The starting design is a 126-residue nanobody that sits against a nucleoside hydrolase, with CDR3 running along a target strand, CDR2 resting on a helix, and CDR1 and the framework touching nearby loops. Nothing here has been measured: the structures and all effects on binding are computed.

Target sequence: MTDYPERWSQVEVTFIDGSIETYQLKVGSSFGRHLAKQAGEDNVLTLLCGPKVHSFPLASVRSWTLSEIEGKPE

Starting nanobody: QVQLQESGGGLVQAGGSLRLSCAASGNGFGNYTLGWYRQAPGKERELVASIAYLDFTEYADSVKGRFTISRDNAKNTVYLQMNSLKPEDTAVYYCAAFLMRKVGDDDDDDDDYEYWGQGTQVTVSS

Co-folded model of the target and the binder:
Amino acid sequence: MTDYPERWSQVEVTFIDGSIETYQLKVGSSFGRHLAKQAGEDNVLTLLCGPKVHSFPLASVRSWTLSEIEGKPE
Amino acid sequence: QVQLQESGGGLVQAGGSLRLSCAASGNGFGNYTLGWYRQAPGKERELVASIAYLDFTEYADSVKGRFTISRDNAKNTVYLQMNSLKPEDTAVYYCAAFLMRKVGDDDDDDDDYEYWGQGTQVTVSS
Repeated sequence: MTDYPERWSQVEVTFIDGSIETYQLKVGSSFGRHLAKQAGEDNVLTLLCGPKVHSFPLASVRSWTLSEIEGKPE
Repeated sequence: QVQLQESGGGLVQAGGSLRLSCAASGNGFGNYTLGWYRQAPGKERELVASIAYLDFTEYADSVKGRFTISRDNAKNTVYLQMNSLKPEDTAVYYCAAFLMRKVGDDDDDDDDYEYWGQGTQVTVSS
């Protein structure tokens, strides 16, 4: 039995050059609205990946999606 | 390399309040999704509340309106304010920290992105 409240989401970032990067984080899918708000205010999509900060100027990003995934990623 | 230590548990009468604290060691505290989980005897551990970066919070339905998660990045500490406590809230409460990871990195080790405290007992008497 999976822990349904333990939600993981995936962020897929597609860059203007066509490359794609994918990240996974421990949140439900409604976090996407918070991320969109931050990115719009800062003009940078910022992803905090452990001790690292990934910052992508929005001009370099064609699109990004955040979607919930089943269970804990492996 | 994150160590988590809970405190603030104890015995309280129904209707009362407690504030749990979880002190974290290590760099990048503000980057983690931090959570409080609880486990009552004979039951599975369940998520109570979590706080991600950008102060995004999530709560179990059973605690919404009564519990509040917060954090102080300067002190590397996450808190759980528990109000209007019920006997059903009796459990060991665990602090946990979860990192975002990039898919495709060849450093996929469970110890690299998930950390747990040892737990603190909360007992609510009727």

Numbering is sequential along each chain, with no antibody scheme. Each design is made from, and compared with, the best one so far, called the reference.

The first design combines Asn31→Ile, Lys102→Leu and Asp108→Asn. Asn31 in CDR1 touches target Leu48 and hydrogen-bonds to the backbone of target Gly50. In CDR3, Lys102 lies against target Tyr23 and forms a salt bridge with target Glu21, while Asp108 has no stable partner. The prediction puts this design far behind, with no reliable pose. Losing two polar interactions may explain it, though the substitutions cannot be separated.

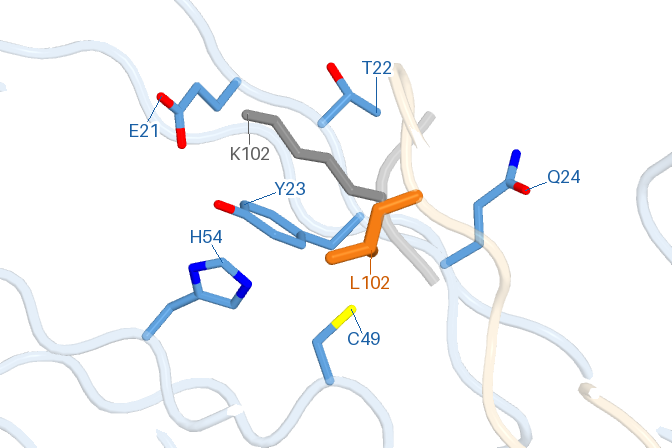
Lys102→Leu, overlaid on the reference pose near target Glu21 and Tyr23, with the old side chain gray, the new one orange and target residues blue. Only one of the repeated predictions is pictured each time, with dashes for its possible hydrogen bonds; a bond that most other predictions lack is treated as absent in the text.

Next come Leu54→Thr, Arg101→Leu and Asp108→Phe. Leu54 in CDR2 nestles against Phe31, His34, Leu35 and Gln38 of the target helix. Arg101 in CDR3 hydrogen-bonds to target Gln24 and Pro73, and Asp108 is free. This also comes out far behind, and the model cannot place it with confidence. Threonine may cover the helix poorly, and leucine cannot make arginine's side-chain hydrogen bonds.

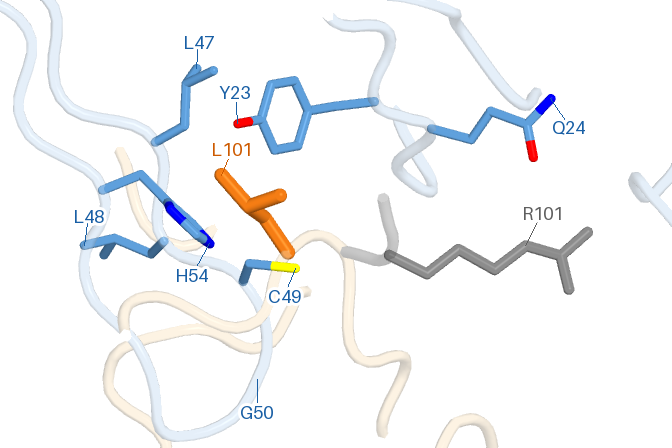
Arg101→Leu, overlaid on the reference pose near target Tyr23 and Gln24.

Met100→Arg changes a CDR3 residue that fits among target Tyr23, Leu25, Leu47, Leu48 and Cys49. This substitution alone drops the design far behind in the prediction. No dependable pose emerges, probably because a largely hydrophobic patch cannot accommodate a bulky, charged group.

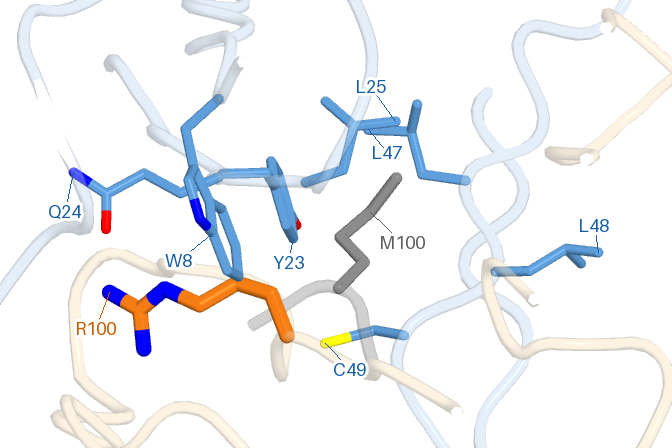
Met100→Arg, overlaid on the reference pose among target Tyr23, Leu25 and Leu47.

Phe98→Glu replaces a CDR3 ring that lies against target Lys26. The design comes out behind, with an uncertain pose. Glutamate could in principle pair with the lysine, but the result suggests that nonpolar packing, against the lysine's carbon chain or within the nanobody, is worth more here.

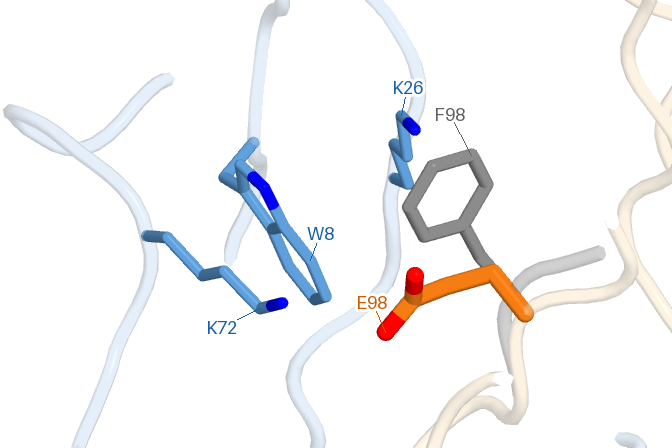
Phe98→Glu beside target Trp8, Lys26 and Lys72.

Asp106→Pro alters a CDR3 position with no lasting target contact. The prediction is about level, and the reference stays. Proline finds no partner either, so this part of the loop seems to tolerate both stiffening and the loss of a charge.

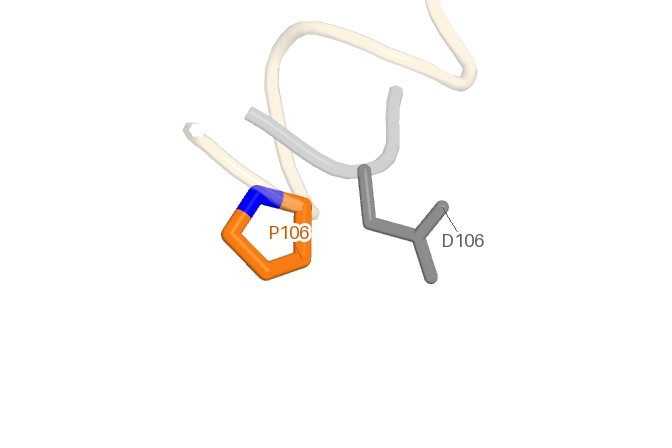
Asp106→Pro, with no target residue close enough to draw.

Another design joins Tyr53→Phe, Met100→Ile and Val103→Lys. Tyr53 in CDR2 touches target Phe31 and Leu48 and hydrogen-bonds to the backbone of target Thr46. Met100 fills the hydrophobic patch, and Val103 lies along target Thr22 and Gln24. The design falls behind in the prediction. Phe53 adds target Leu25 but lacks the hydrogen bond, Ile100 misses target Tyr23 and Leu47, and Lys103 keeps a backbone bond to target Thr22 while losing Gln24. Binder Tyr37 and Leu99 also lose packing, so the cost may be spread across the interface.

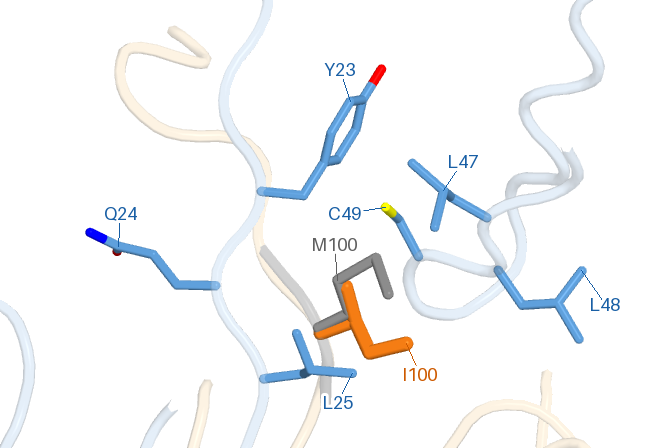
Met100→Ile among target Tyr23, Leu25, Leu47 and Leu48.

Glu58→Lys, Asp110→Tyr and Tyr113→Arg are tried together. Glu58 in CDR2 hydrogen-bonds to the backbone of target Gly28; in CDR3, Asp110 is free and Tyr113 grazes target Glu74. The computed result is far behind, without a trustworthy pose. All three make the binder more positive, and a lysine near target Arg7 may be especially unwelcome.

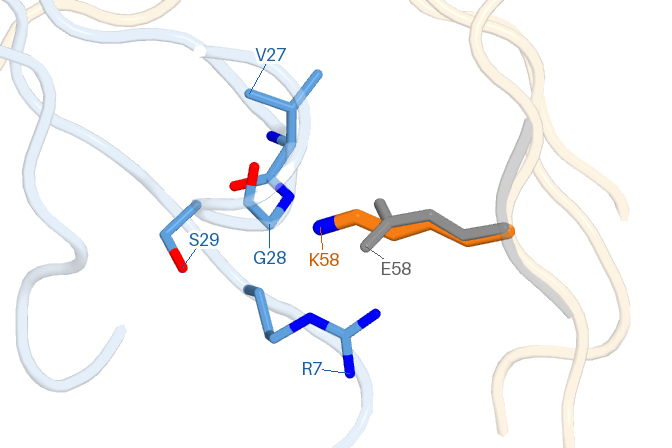
Glu58→Lys, overlaid on the reference pose near target Arg7 and Gly28.

Gly28→Leu and Gly30→Ser in CDR1 come with Asp108→Leu. Of the old residues, only Gly30 reaches the target, brushing its Leu48. This design comes out ahead in the prediction and becomes the reference, carrying all three forward. Leu28 now rests on target Pro51, Leu108 lightly touches the same proline, and Ser30 still brushes target Leu48. Covering the proline with nonpolar side chains plausibly outweighs the contacts that framework Tyr37 loses with target Glu6 and Lys26.

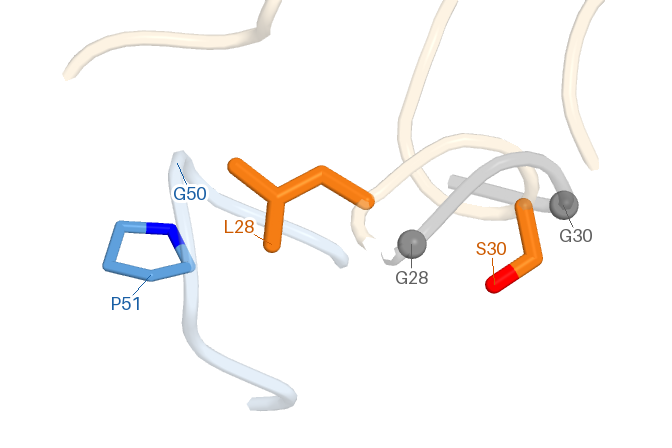
Gly28→Leu and Gly30→Ser near target Gly50 and Pro51.

Tyr53→Leu, Met100→Gln and Arg101→Tyr follow. Tyr53 spans target Phe31, Thr46 and Leu48; Met100 occupies its patch and now shares a backbone hydrogen bond with target Gly50; Arg101 has one with target Gln24. The design lands far behind, and its modelled placement is unreliable. Removing the tyrosine at 53 while putting a polar amide in the hydrophobic patch probably undermines the centre of the interface.

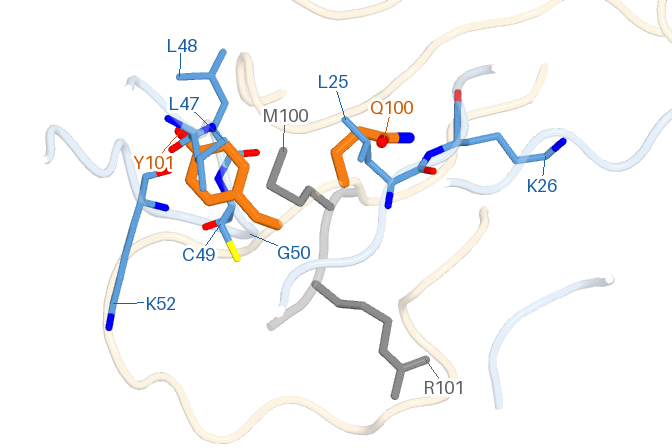
Met100→Gln and Arg101→Tyr, overlaid on the reference pose near target Leu25, Leu48 and Gly50.

The next design has Lys102→Met, Leu108→Trp and Asp110→Tyr. Lys102 holds the salt bridge to target Glu21, Leu108 skims target Pro51, and Asp110 has no partner. In the prediction it trails far behind. Met102 touches target Glu21, Tyr23 and Cys49 but cannot form the bridge, and neither new aromatic residue settles on the target. Binder Leu28 also loses target Pro51, and binder Met100 loses target Cys49. The missing charge pair and the uncovered proline are both plausible causes.

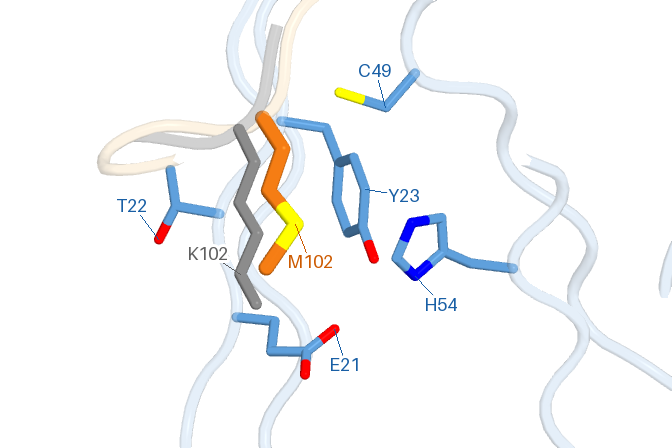
Lys102→Met beside target Glu21, Tyr23 and Cys49.

Thr33→Asp, Phe56→Tyr and Met100→Val change one residue in each CDR. Thr33 touches target Lys26, Phe56 lies on target Val27, Ser30, Phe31 and His34, and Met100 sits in the hydrophobic patch. The model places the design far behind and finds no convincing pose. Valine may be too short to fill the patch, and aspartate may be costly to bury, but neither effect is isolated.

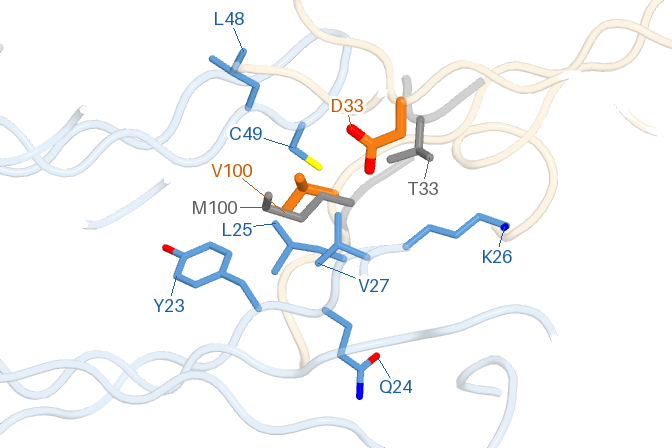
Met100→Val and Thr33→Asp near target Tyr23, Leu25 and Lys26.

Leu99→Ile reshapes a CDR3 side chain that rests on target Gly50. It comes out behind in the prediction. Ile99 only grazes target Trp8, Gln24 and Gly50, and binder Met100 loses its backbone bond to that glycine. Binder Phe29 gains contact with target Gly50 and Pro51 as binder Leu28 leaves the proline. Branching closer to the backbone seems to shift how the loops sit.

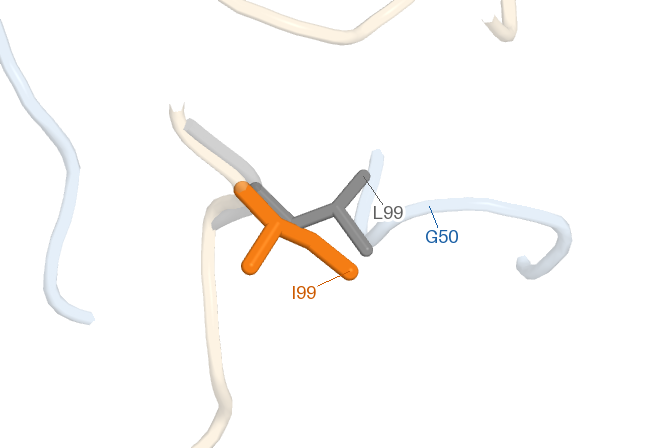
Leu99→Ile beside target Gly50.

Leu54→Val shortens the side chain facing target Phe31, His34, Leu35 and Gln38. The prediction puts it ahead, and it becomes the reference. Val54 itself has no steady contact in this model, but binder Tyr53 gains a hydrogen bond to the backbone of target Leu48, and binder Asp107 reaches target Pro51 and Lys52. The benefit appears indirect, with a smaller residue perhaps letting the rest of the interface settle.

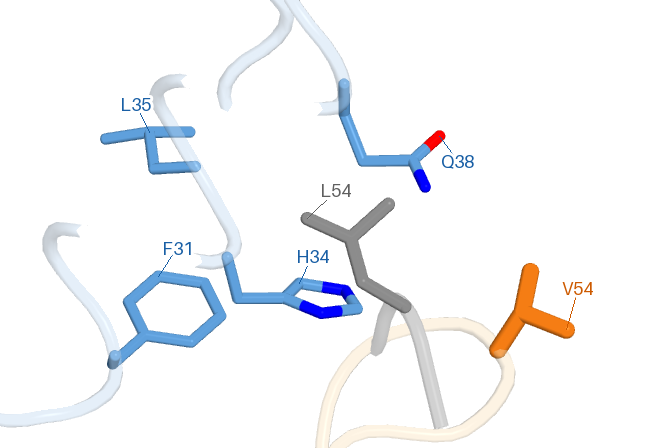
Leu54→Val facing target Phe31, His34, Leu35 and Gln38.

Glu58→Thr removes a carboxylate that, in this reference, pairs with target Arg7, at a position also hydrogen-bonded to the backbone of target Gly28. The design falls far behind in the prediction. Thr58 merely brushes target Glu6, and although binder Arg101 gains packing on target Gln24, the newly acquired contacts of binder Tyr53 and Asp107 vanish. Threonine probably lacks both the reach and the charge this position needs.

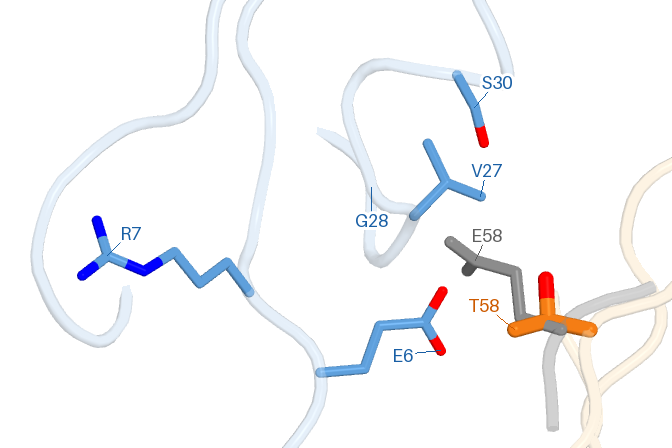
Glu58→Thr near target Glu6, Arg7 and Gly28.

Asp55→Gly, Phe56→Tyr and Asp109→Glu are combined. In CDR2, Asp55 just reaches target His34 and Phe56 covers target Val27, Ser30, Phe31 and His34; Asp109 in CDR3 is free. The design comes out ahead in the prediction, and all three enter the reference. Tyr56 keeps the ring's contacts and adds a hydrogen bond to the backbone of target Gly28, while Gly55 and Glu109 gain nothing. Binder Ala52 now meets target Phe31, and binder Tyr53 packs against target Thr46 and Leu47. The hydroxyl and a more flexible turn may together seat CDR2 better, which suggests that Tyr56 was not the main problem in its earlier combination.

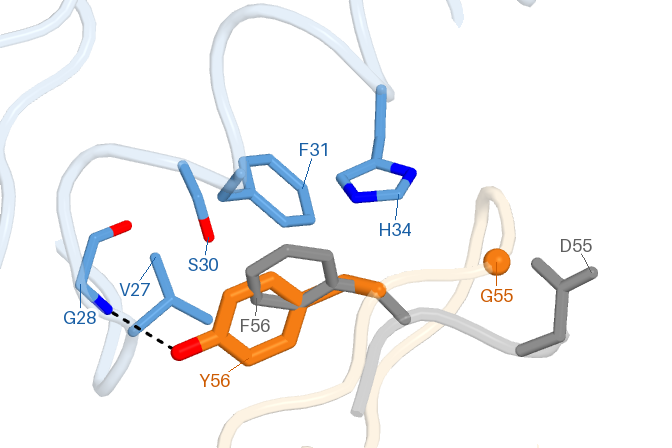
Phe56→Tyr and Asp55→Gly near target Gly28, Phe31 and His34.

Thr33→Gln, Val54→Glu and Met100→Val come next. Thr33 now only skims target Lys26 and Val27, Val54 has settled onto the target helix, and Met100 still fills its patch. The computed outcome is far behind, with no credible pose. A charge beside target Phe31 and Leu35 and a short residue at binder position 100 could each disrupt hydrophobic packing.

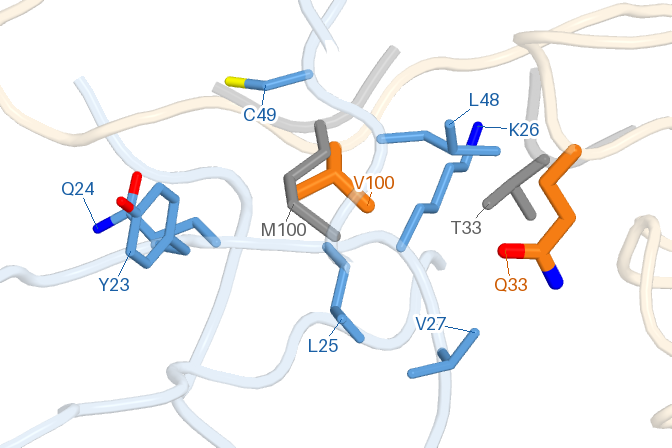
Met100→Val and Thr33→Gln near target Leu25, Lys26 and Val27.

Leu28→Phe, Val54→Phe and Lys102→Pro replace residues that contact the target's Pro51, its helix, and its Glu21 and Tyr23, respectively. This design too is far behind in the prediction and cannot be placed reliably. Proline cannot form the salt bridge and may distort the paired stretch of CDR3, while the larger rings may crowd their sites.

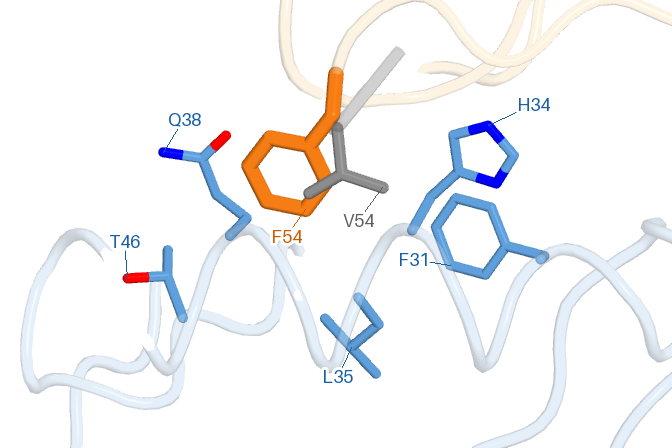
Val54→Phe facing target Phe31, His34, Leu35 and Gln38.

Tyr53→Phe, Leu99→Trp and Met100→Ile are made together. Tyr53 hydrogen-bonds to the backbone of target Thr46 and Leu48, Leu99 rests on target Gly50, and Met100 bonds to that glycine from within its patch. The prediction leaves the design far behind. Phe53 loses both hydrogen bonds and some packing. Trp99 still touches the glycine, and Ile100 keeps the patch contacts, with its backbone bond moving to target Leu48. Binder Asp105 gains a salt bridge to target Lys52, but binder Val54 and Asp107 lose packing. The missing hydroxyl is a plausible cause, although Phe53 is never tested apart from Ile100.

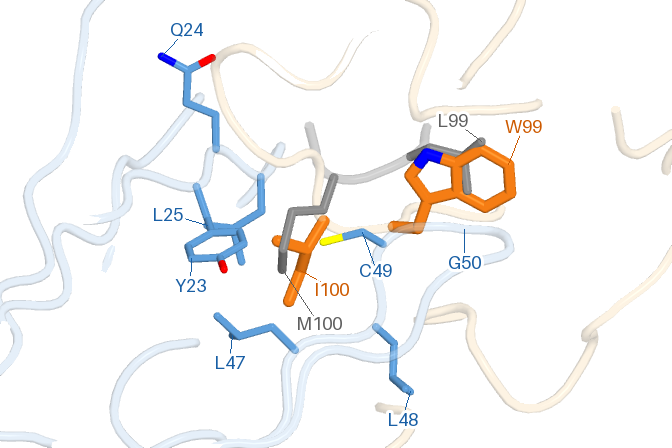
Met100→Ile and Leu99→Trp near target Leu25, Leu48 and Gly50.

The best design overall carries Gly28→Leu, Gly30→Ser, Leu54→Val, Asp55→Gly, Phe56→Tyr, Asp108→Leu and Asp109→Glu. It comes out far ahead of the start in the prediction, with a confidently modelled interface.

Final nanobody: QVQLQESGGGLVQAGGSLRLSCAASGNLFSNYTLGWYRQAPGKERELVASIAYVGYTEYADSVKGRFTISRDNAKNTVYLQMNSLKPEDTAVYYCAAFLMRKVGDDDLEDDDYEYWGQGTQVTVSS

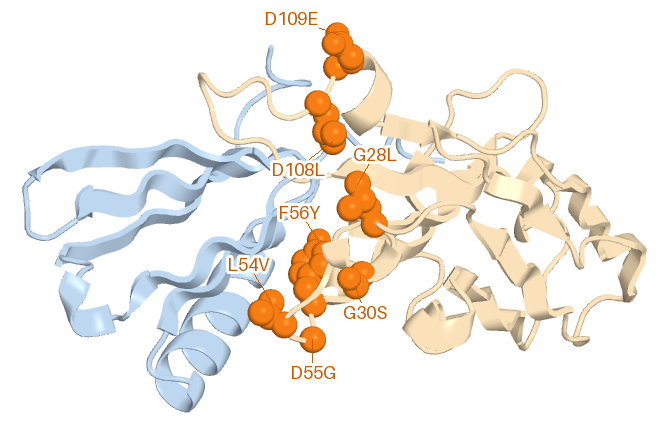
The whole final complex, with the target pale blue, the binder pale orange and the side chains that differ from the start as orange spheres.

Against this target, the predictions favor a binder with methionine at 100, reaching into the hydrophobic patch around target Leu25 and Leu47, flanked by Phe98 and Leu99. They favor keeping the backbone pairing of binder residues 101 and 103 with the target strand, and a long acidic side chain at 58. At binder position 54, facing the helix, small nonpolar valine does better than leucine. Combined substitutions give less direct support for lysine at 102 opposite target Glu21, tyrosines at 53 and 56 that both pack and hydrogen-bond to the target backbone, and leucines at 28 and 108 over target Pro51. Binder position 106 appears tolerant. The predictions disfavor arginine at 100, glutamate at 98, isoleucine at 99 and threonine at 58, and every design that gives up Met100, Tyr53 or Lys102 comes out behind.